Student: The target is the PTS HPr component phosphorylation site from Eubacteriales, possibly a single domain: MLKKTYLINLSNINDLQNFVNDLNNMVVSDVDAMVGRYTIDAKSVLGMMSICNKNITVGIHSCSSYDFQCFKNICEKYEVTE

The starting antibody Fv, numbered sequentially along each chain: VH: EVQLVESGGGLVKPGGSLKLSCTASGFTFDDYWMSWVRQTPEKRLEWVAFIDAEGDEKYYPDTVKGRFTISRDNAENTLYLQMSSLKSEDTAIYYCARALQFKITYWGLGTTLTVSS VL: DIQMTQSPSSLSASLGGRVTITCKASQDIEDDLAWYQHKPGKGPRLLIHYADSRRPGIPSRFSGSGSGRDYSFSISNLEPEDVATYYCLQYDDGVSFGAGTKLELK

The predicted pose of the binder on its target:
Amino acid sequence: MLKKTYLINLSNINDLQNFVNDLNNMVVSDVDAMVGRYTIDAKSVLGMMSICNKNITVGIHSCSSYDFQCFKNICEKYEVTE
Amino acid sequence: EVQLVESGGGLVKPGGSLKLSCTASGFTFDDYWMSWVRQTPEKRLEWVAFIDAEGDEKYYPDTVKGRFTISRDNAENTLYLQMSSLKSEDTAIYYCARALQFKITYWGLGTTLTVSS
Amino acid sequence: DIQMTQSPSSLSASLGGRVTITCKASQDIEDDLAWYQHKPGKGPRLLIHYADSRRPGIPSRFSGSGSGRDYSFSISNLEPEDVATYYCLQYDDGVSFGAGTKLELK
Repeated sequence: MLKKTYLINLSNINDLQNFVNDLNNMVVSDVDAMVGRYTIDAKSVLGMMSICNKNITVGIHSCSSYDFQCFKNICEKYEVTE
Repeated sequence: EVQLVESGGGLVKPGGSLKLSCTASGFTFDDYWMSWVRQTPEKRLEWVAFIDAEGDEKYYPDTVKGRFTISRDNAENTLYLQMSSLKSEDTAIYYCARALQFKITYWGLGTTLTVSS
Repeated sequence: DIQMTQSPSSLSASLGGRVTITCKASQDIEDDLAWYQHKPGKGPRLLIHYADSRRPGIPSRFSGSGSGRDYSFSISNLEPEDVATYYCLQYDDGVSFGAGTKLELK
């Protein structure tokens, strides 16, 4: 089964903080953020601050359907438009 | 602006081979999955191949598996479709497509392949 | 594989009117549904994704709705440039297209 991922952009520090906070509050499973070949913990504000205003791919580890739906809803808010 | 320009279509006899190309511009090519989708003479749309952003994972329906190979050159912003063992049912307009995983976001103008005796 | 049943196969409607096209999925696709407009000589254009979200620059007379397995696409206040074939696509598990709906004006 293919792991579903989302290409997102966190264009400012507020979007980054909101994204990380939503993941920590609503998603139990671990979430990876990937830029090129680098992988960081998407639930870590410190790790994520280095990638602000870049396109990043995020993916969730093995999870329940409910957990995935929460992750999906959060990611859709920041999905790249162009 | 996002642009996808296909080339390489033409007339080929059954059993023949052909390679399609697609040049991309106006977006960061190596952030996106890419796809080839064809429109049959009956106006049905069929996916032909998907390739992930890095070119590591490739996906094909059974109808073309083993005959078609999708590839990409991220340094040249170019997508390819190598087709072999062509059949008359492969006759179609072939579109280059940009995708967010399987969600197709932009399509090219298409290039026509005709497979006929 | 997820099957998409799109209906009707063709429509004829008057300028200024309203049409509705449906797509039914063989399973719940969690709103991962897109609608495309296809005019001859051009590539398809993405109008709506996530079932009901219009892409930037798409007029509000195009709308989508639905959930689960049942999805609808409507065009209100029909204009001559709306003559096209319309397709749905599910992208929840792999990818599957509807068979298309050809729209003509009377």

Tutor: All structures and binding effects here are computed predictions, not measurements.

Student: In the first trial, how does predicted binding shift, if at all, with light Asp32 to Pro?

Tutor: It is predicted to shift sharply downward. Asp32, in CDR-L1, forms salt bridges with target Lys4 and Lys72, despite sitting near target Glu76. Proline lacks the charge and constrains the backbone, and no reliable pose emerges.

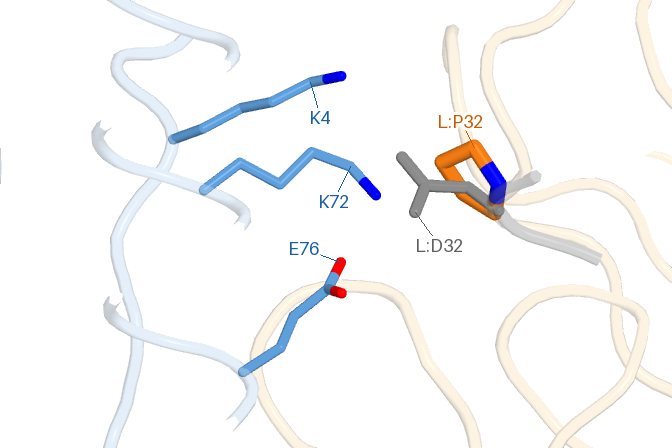
Light Asp32 to Pro, overlaid on the earlier pose, with the old side chain gray, the new orange, and target Lys4, Lys72 and Glu76 blue. The close-ups each come from a single predicted structure, whose polar contacts are dashed; a bond that most other predictions lack is treated as absent in the text.

Student: Is heavy Asp31 to Ser with heavy Arg98 to Lys predicted to bind weaker or stronger?

Tutor: Much weaker, most likely. Asp31 rests on target Leu7 and hydrogen-bonds to target Asn55; serine hardly reaches either. Lys98 gains a backbone hydrogen bond to target Glu82, but the pose shifts and heavy Leu100 also leaves Leu7. Neither mutation can be blamed alone.

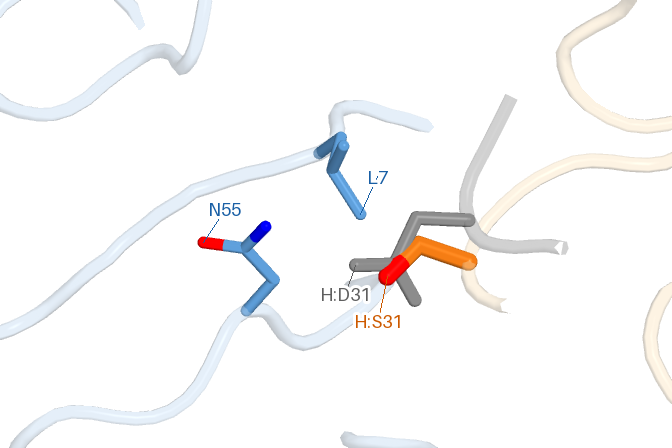
Heavy Asp31 to Ser, with target Leu7 and Asn55.

Student: Briefly: heavy Trp33 to Val and binding?

Tutor: It impairs predicted binding severely, leaving no dependable pose. Trp33 only grazes target Leu2, so contacts don't explain this. Its ring may support the neighboring binder loops.

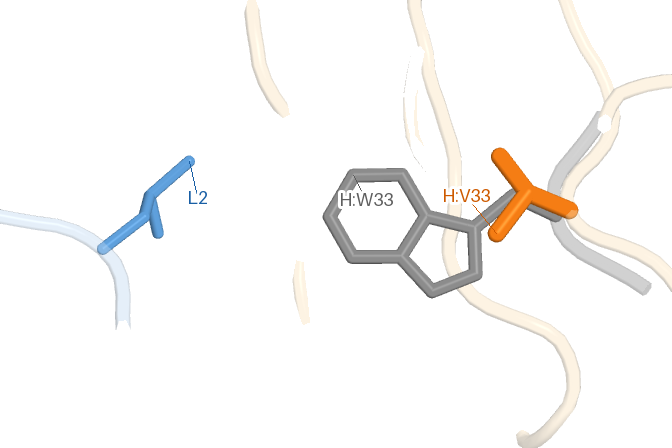
Heavy Trp33 to Val, overlaid on the earlier pose, with target Leu2.

Student: Does heavy Tyr32 to Arg with light Tyr50 to Met improve on the incumbent, the best design so far?

Tutor: No, predicted binding declines steeply, and the pose is uncertain. Heavy Tyr32 lies against target Leu7 and Val80 and hydrogen-bonds to the Glu82 backbone. Light Tyr50 lies against target Glu76 and Glu79, hydrogen-bonding to the latter. Both rings go at once, so their contributions are entangled.

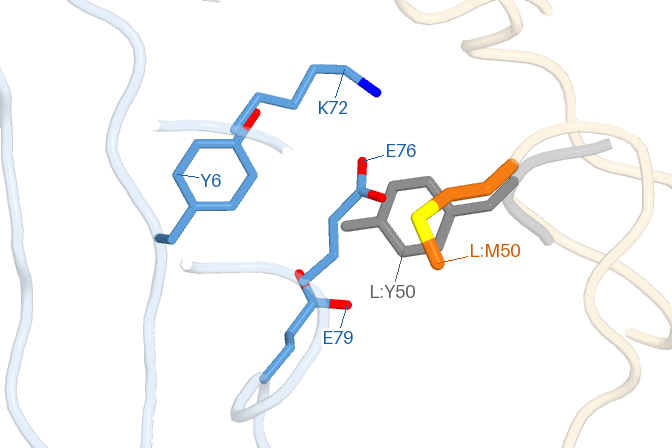
Light Tyr50 to Met, overlaid on the earlier pose, with target Tyr6, Lys72, Glu76 and Glu79.

Student: How does binding shift with heavy Leu100 to Ala and light Asp93 to Val?

Tutor: Far downward in the prediction, with no trustworthy pose. Leu100, in CDR-H3, nestles against target Leu7, Glu79 and Val80, while Asp93 just brushes target Met1. Alanine plausibly leaves a gap, though the valine may also matter.

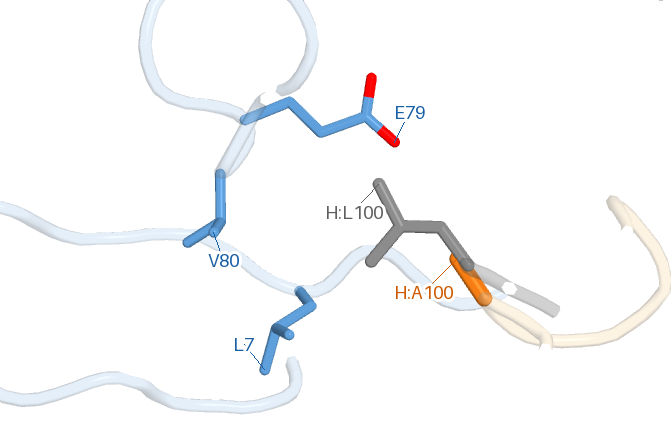
Heavy Leu100 to Ala, with target Leu7, Glu79 and Val80.

Student: Is predicted binding weaker or stronger with heavy Arg98 to His and heavy Leu100 to Trp?

Tutor: Much weaker, most likely, and without a settled pose. Tryptophan may be too bulky for leucine's place. But Arg98, though scarcely touching target Glu82, could be shaping the loop.

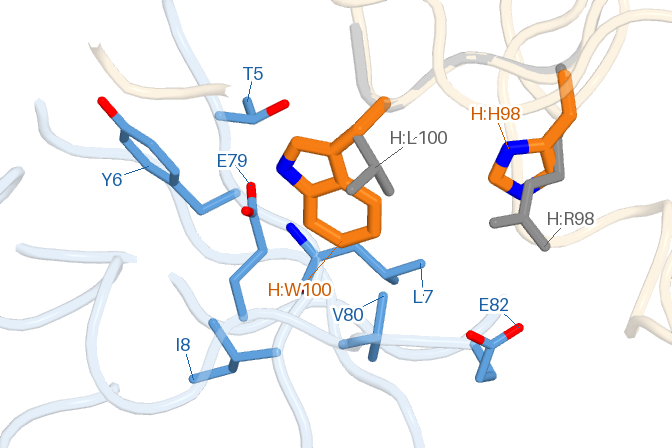
Heavy Leu100 to Trp and Arg98 to His, overlaid on the earlier pose, with target Thr5, Tyr6, Leu7, Ile8, Glu79, Val80 and Glu82.

Student: Briefly: heavy Tyr32 to Arg alone?

Tutor: It badly impairs predicted binding, and no convincing pose remains. A flexible, charged side chain probably replaces a ring poorly against hydrophobic target Leu7 and Val80. This mutation could account for the earlier pair's loss, leaving light Met50's effect unknown.

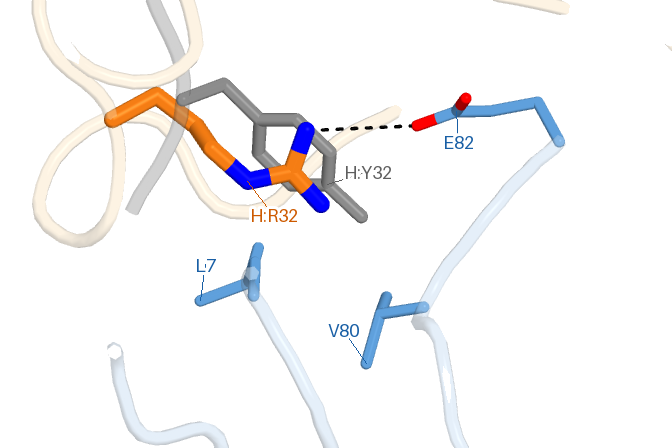
Heavy Tyr32 to Arg, with target Leu7, Val80 and Glu82.

Student: Compared with the incumbent, does heavy Glu54 to Gln improve modelled binding?

Tutor: Yes, predicted binding improves, and this becomes the incumbent. Glu54, in CDR-H2, has no lasting target contact; glutamine settles against the target loop at Gly36 and Arg37. Heavy Asp56 gains a salt bridge to Arg37, though heavy Phe102 loses target Leu2. A neutral amide may be easier to tuck in among the binder's acidic residues.

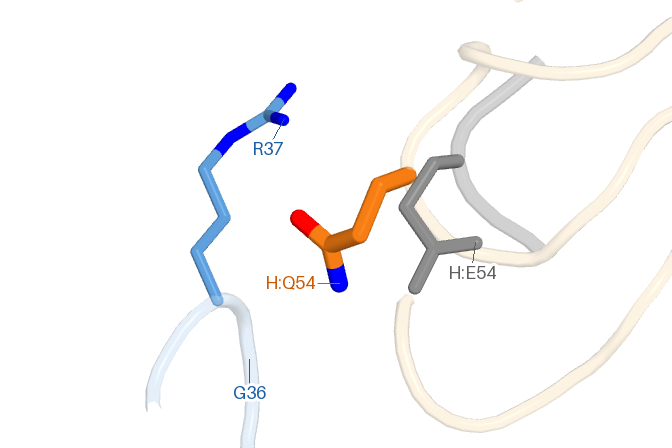
Heavy Glu54 to Gln, with target Gly36 and Arg37.

Student: How does binding shift with heavy Gln101 to Ser and light Asp92 to Tyr?

Tutor: Upward, by prediction, so both carry forward. Serine largely gives up glutamine's contacts with target Lys4 and Thr5. Tyrosine trades a salt bridge to Lys4 for packing against target Met1 and Lys72. The pose shifts, heavy Phe102 regains target Leu2, and light Glu30 hydrogen-bonds to target Gln69. The ring may drive the gain, but this pair cannot establish that.

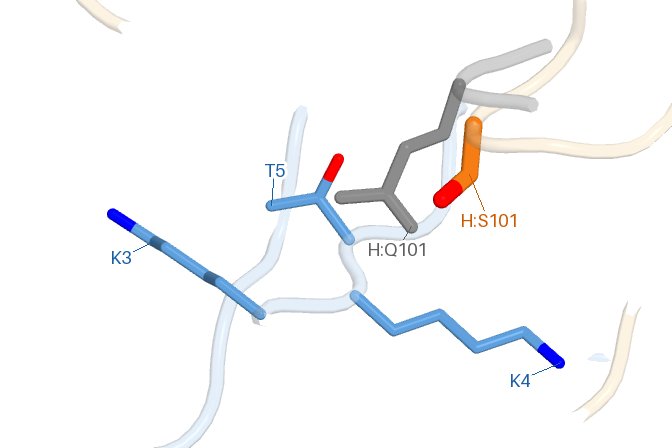
Heavy Gln101 to Ser, with target Lys3, Lys4 and Thr5.

Student: Would heavy Tyr32 to Val be expected to bind weaker or stronger?

Tutor: Much weaker, most likely. Tyrosine still rests on target Leu7, which valine barely reaches. Being hydrophobic is apparently insufficient without tyrosine's reach and shape.

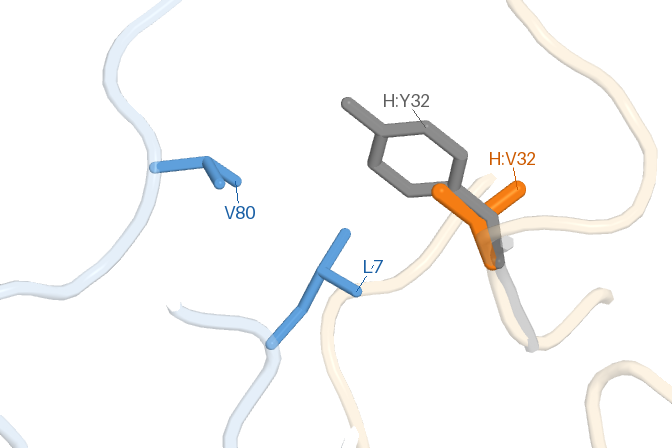
Heavy Tyr32 to Val, with target Leu7 and Val80.

Student: Briefly: heavy Ser101 to Asn?

Tutor: It improves predicted binding and joins the incumbent. Where serine only skims the target, asparagine hydrogen-bonds to its Lys3 backbone and Thr5, and leans on its Lys4. Light Tyr92 also gains target Phe68. The longer neutral amide seems well matched to this loop's polar groups.

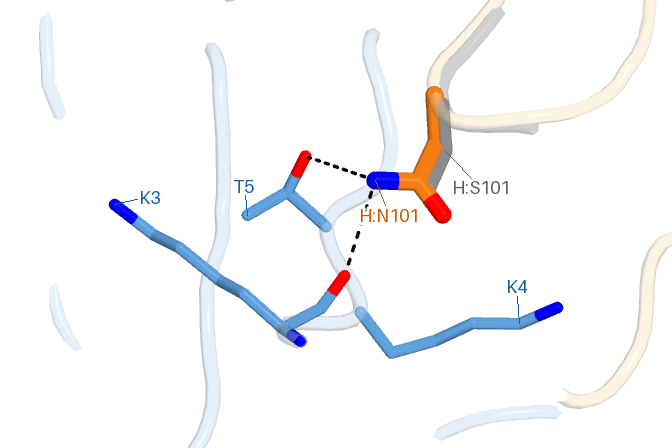
Heavy Ser101 to Asn, with target Lys3, Lys4 and Thr5.

Student: Does light Tyr92 to His improve on the incumbent?

Tutor: No, predicted binding falls a long way. Tyrosine, in CDR-L3, covers target Met1 and the helix residues Phe68 and Lys72. Histidine makes only a backbone hydrogen bond to target Lys3, and the shifted pose loses heavy-chain contacts with target Leu2, Leu7 and Gly36. The smaller, more polar ring probably cannot span that surface.

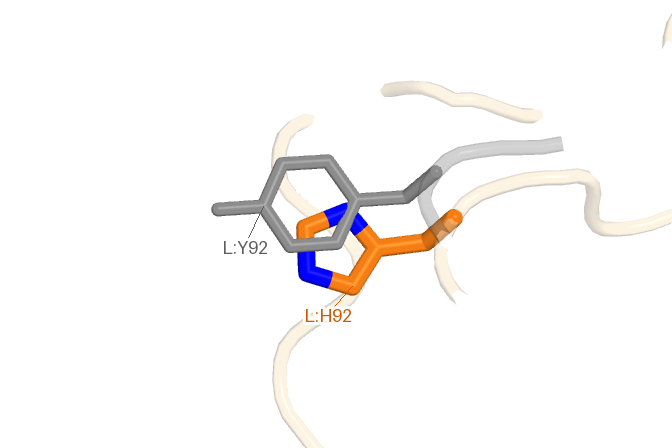
Light Tyr92 to His, with the old binder overlaid on the new pose and no target residue near enough to draw.

Student: How does binding shift with heavy Phe102 to Leu?

Tutor: Downward, in the model. Both side chains contact target Leu2, but light Tyr92 loses target Met1 and Phe68, despite new heavy-chain bonds to target Glu82. Phenylalanine may help position the neighboring light-chain loop.

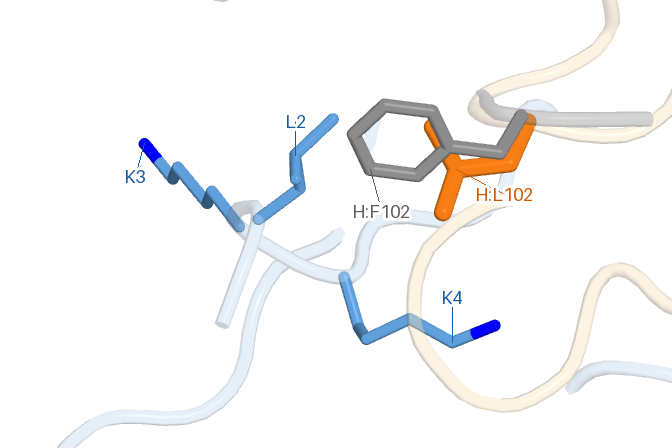
Heavy Phe102 to Leu, with target Leu2, Lys3 and Lys4.

Student: Is computed binding weaker or stronger with heavy Arg98 to His and light Asp32 to Glu?

Tutor: Far weaker, most likely, with no credible pose. Glutamate keeps the charge, but its extra length might misalign the bridges to target Lys4 and Lys72 or approach target Glu76 too closely. His98 could equally be responsible.

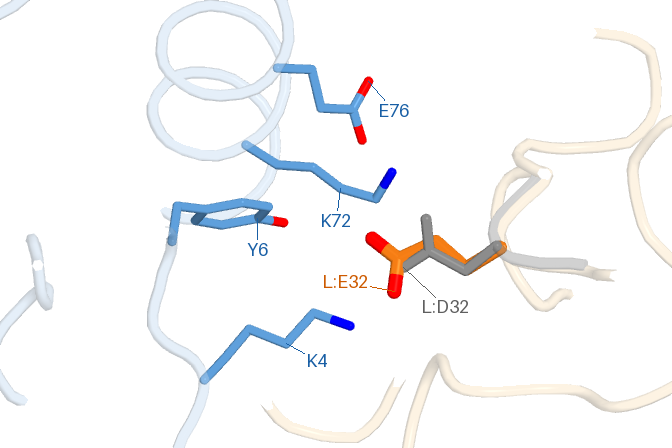
Light Asp32 to Glu, overlaid on the earlier pose, with target Lys4, Tyr6, Lys72 and Glu76.

Student: Briefly: heavy Tyr32 to Phe?

Tutor: It impairs predicted binding. The ring still meets target Leu7, but the pose differs. The hydroxyl seems to matter, although the incumbent's contacts don't show why.

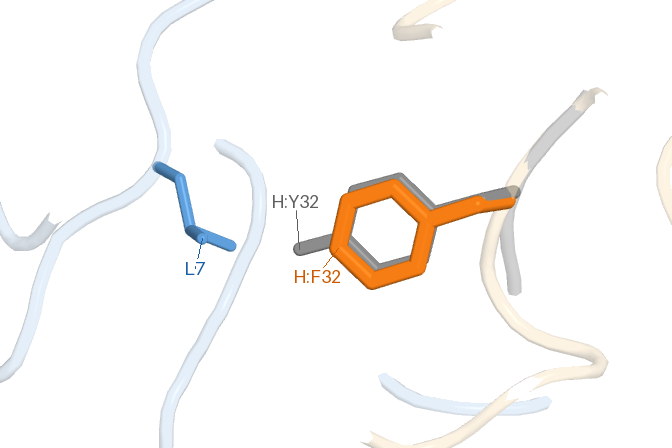
Heavy Tyr32 to Phe, with the old binder overlaid on the new pose beside target Leu7.

Student: Does heavy Glu57 to Trp with heavy Asn101 to Glu improve modelled binding?

Tutor: No, predicted binding drops heavily. Glu57 grazes target Lys3, and tryptophan finds no steady partner. Glu101 loses asparagine's hydrogen bonds, perhaps because a carboxylate cannot donate them, and the pose shifts. Either mutation could cause the decline.

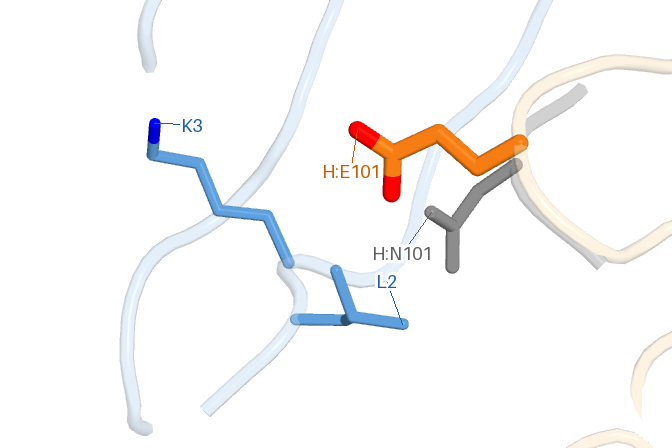
Heavy Asn101 to Glu, with the old binder overlaid on the new pose beside target Leu2 and Lys3.

Student: How does binding shift with light Asp93 to Asn?

Tutor: Steeply downward, by prediction. Aspartate now touches target Met1 and hydrogen-bonds to the target Leu2 backbone. Asparagine loses both, and heavy Asn101 slips off target Lys4. A negative charge may suit the target's lysine-rich amino terminus.

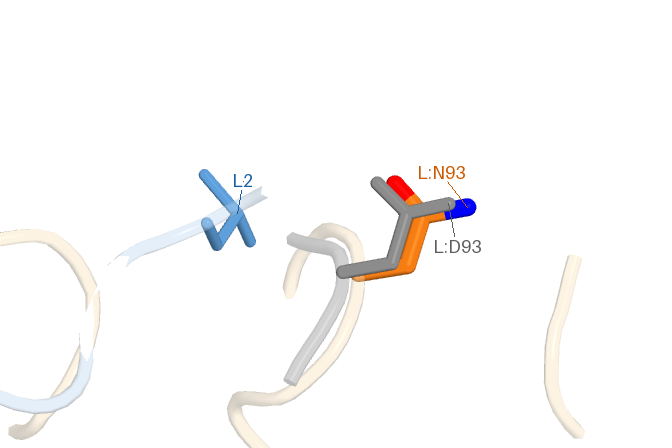
Light Asp93 to Asn, with the old binder overlaid on the new pose beside target Leu2.

Student: Is light Tyr92 to Asp predicted to bind weaker or stronger?

Tutor: Weaker, most likely. Packing against target Met1, Phe68 and Lys72 disappears, and aspartate hardly touches target Lys4, so its original salt bridge doesn't return. This reversion shows tyrosine helping in its own right, at least alongside heavy Asn101.

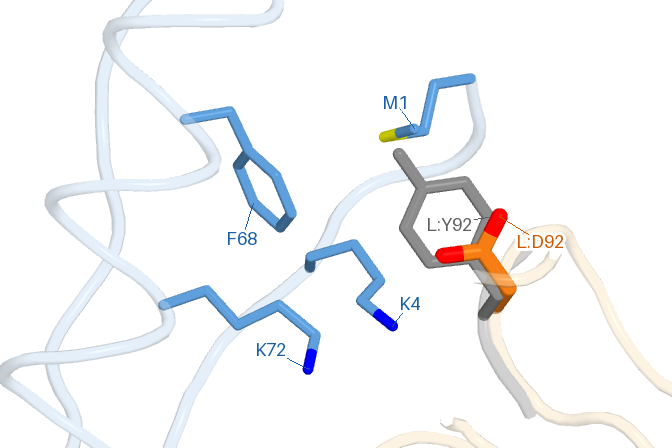
Light Tyr92 to Asp, with target Met1, Lys4, Phe68 and Lys72.

Student: Which design is best overall?

Tutor: The one carrying heavy Glu54 to Gln, heavy Gln101 to Asn and light Asp92 to Tyr. It is predicted to bind far better than the start, with a confidently modelled interface: VH: EVQLVESGGGLVKPGGSLKLSCTASGFTFDDYWMSWVRQTPEKRLEWVAFIDAQGDEKYYPDTVKGRFTISRDNAENTLYLQMSSLKSEDTAIYYCARALNFKITYWGLGTTLTVSS VL: DIQMTQSPSSLSASLGGRVTITCKASQDIEDDLAWYQHKPGKGPRLLIHYADSRRPGIPSRFSGSGSGRDYSFSISNLEPEDVATYYCLQYYDGVSFGAGTKLELK

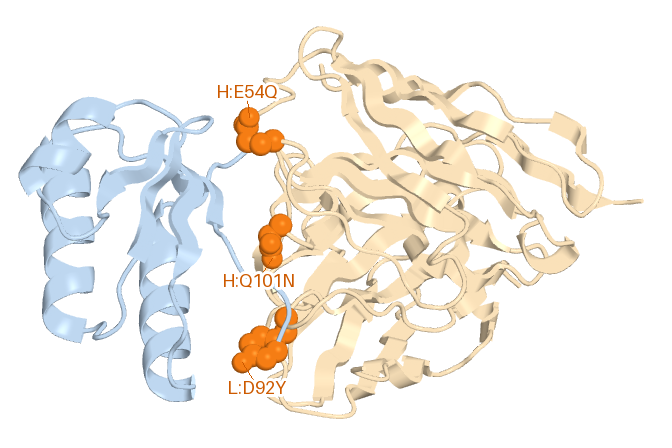
The final complex, target pale blue and binder pale orange, with side chains differing from the start as orange spheres.

Student: What does this target want from a binder?

Tutor: The predictions favor broad rings on its nonpolar surfaces: light Tyr92 across target Met1, Phe68 and Lys72, heavy Phe102 on target Leu2, and heavy Tyr32 on target Leu7. They favor neutral amides at heavy 101, against target Lys3 to Thr5, and heavy 54, against target Gly36 and Arg37. Acids fit where they have partners: light Asp32 with target Lys4 and Lys72, light Asp93 with the target Leu2 backbone, and heavy Asp56 with target Arg37.

Heavy Asp31 and Leu100 beside target Leu7, and light Tyr50 at target Glu79, look worth keeping, though they change only in pairs. Avoid shrinking the rings, including the scarcely contacting heavy Trp33, or putting proline at light 32. Even conservative swaps at heavy 32 and light 93 weaken predicted binding.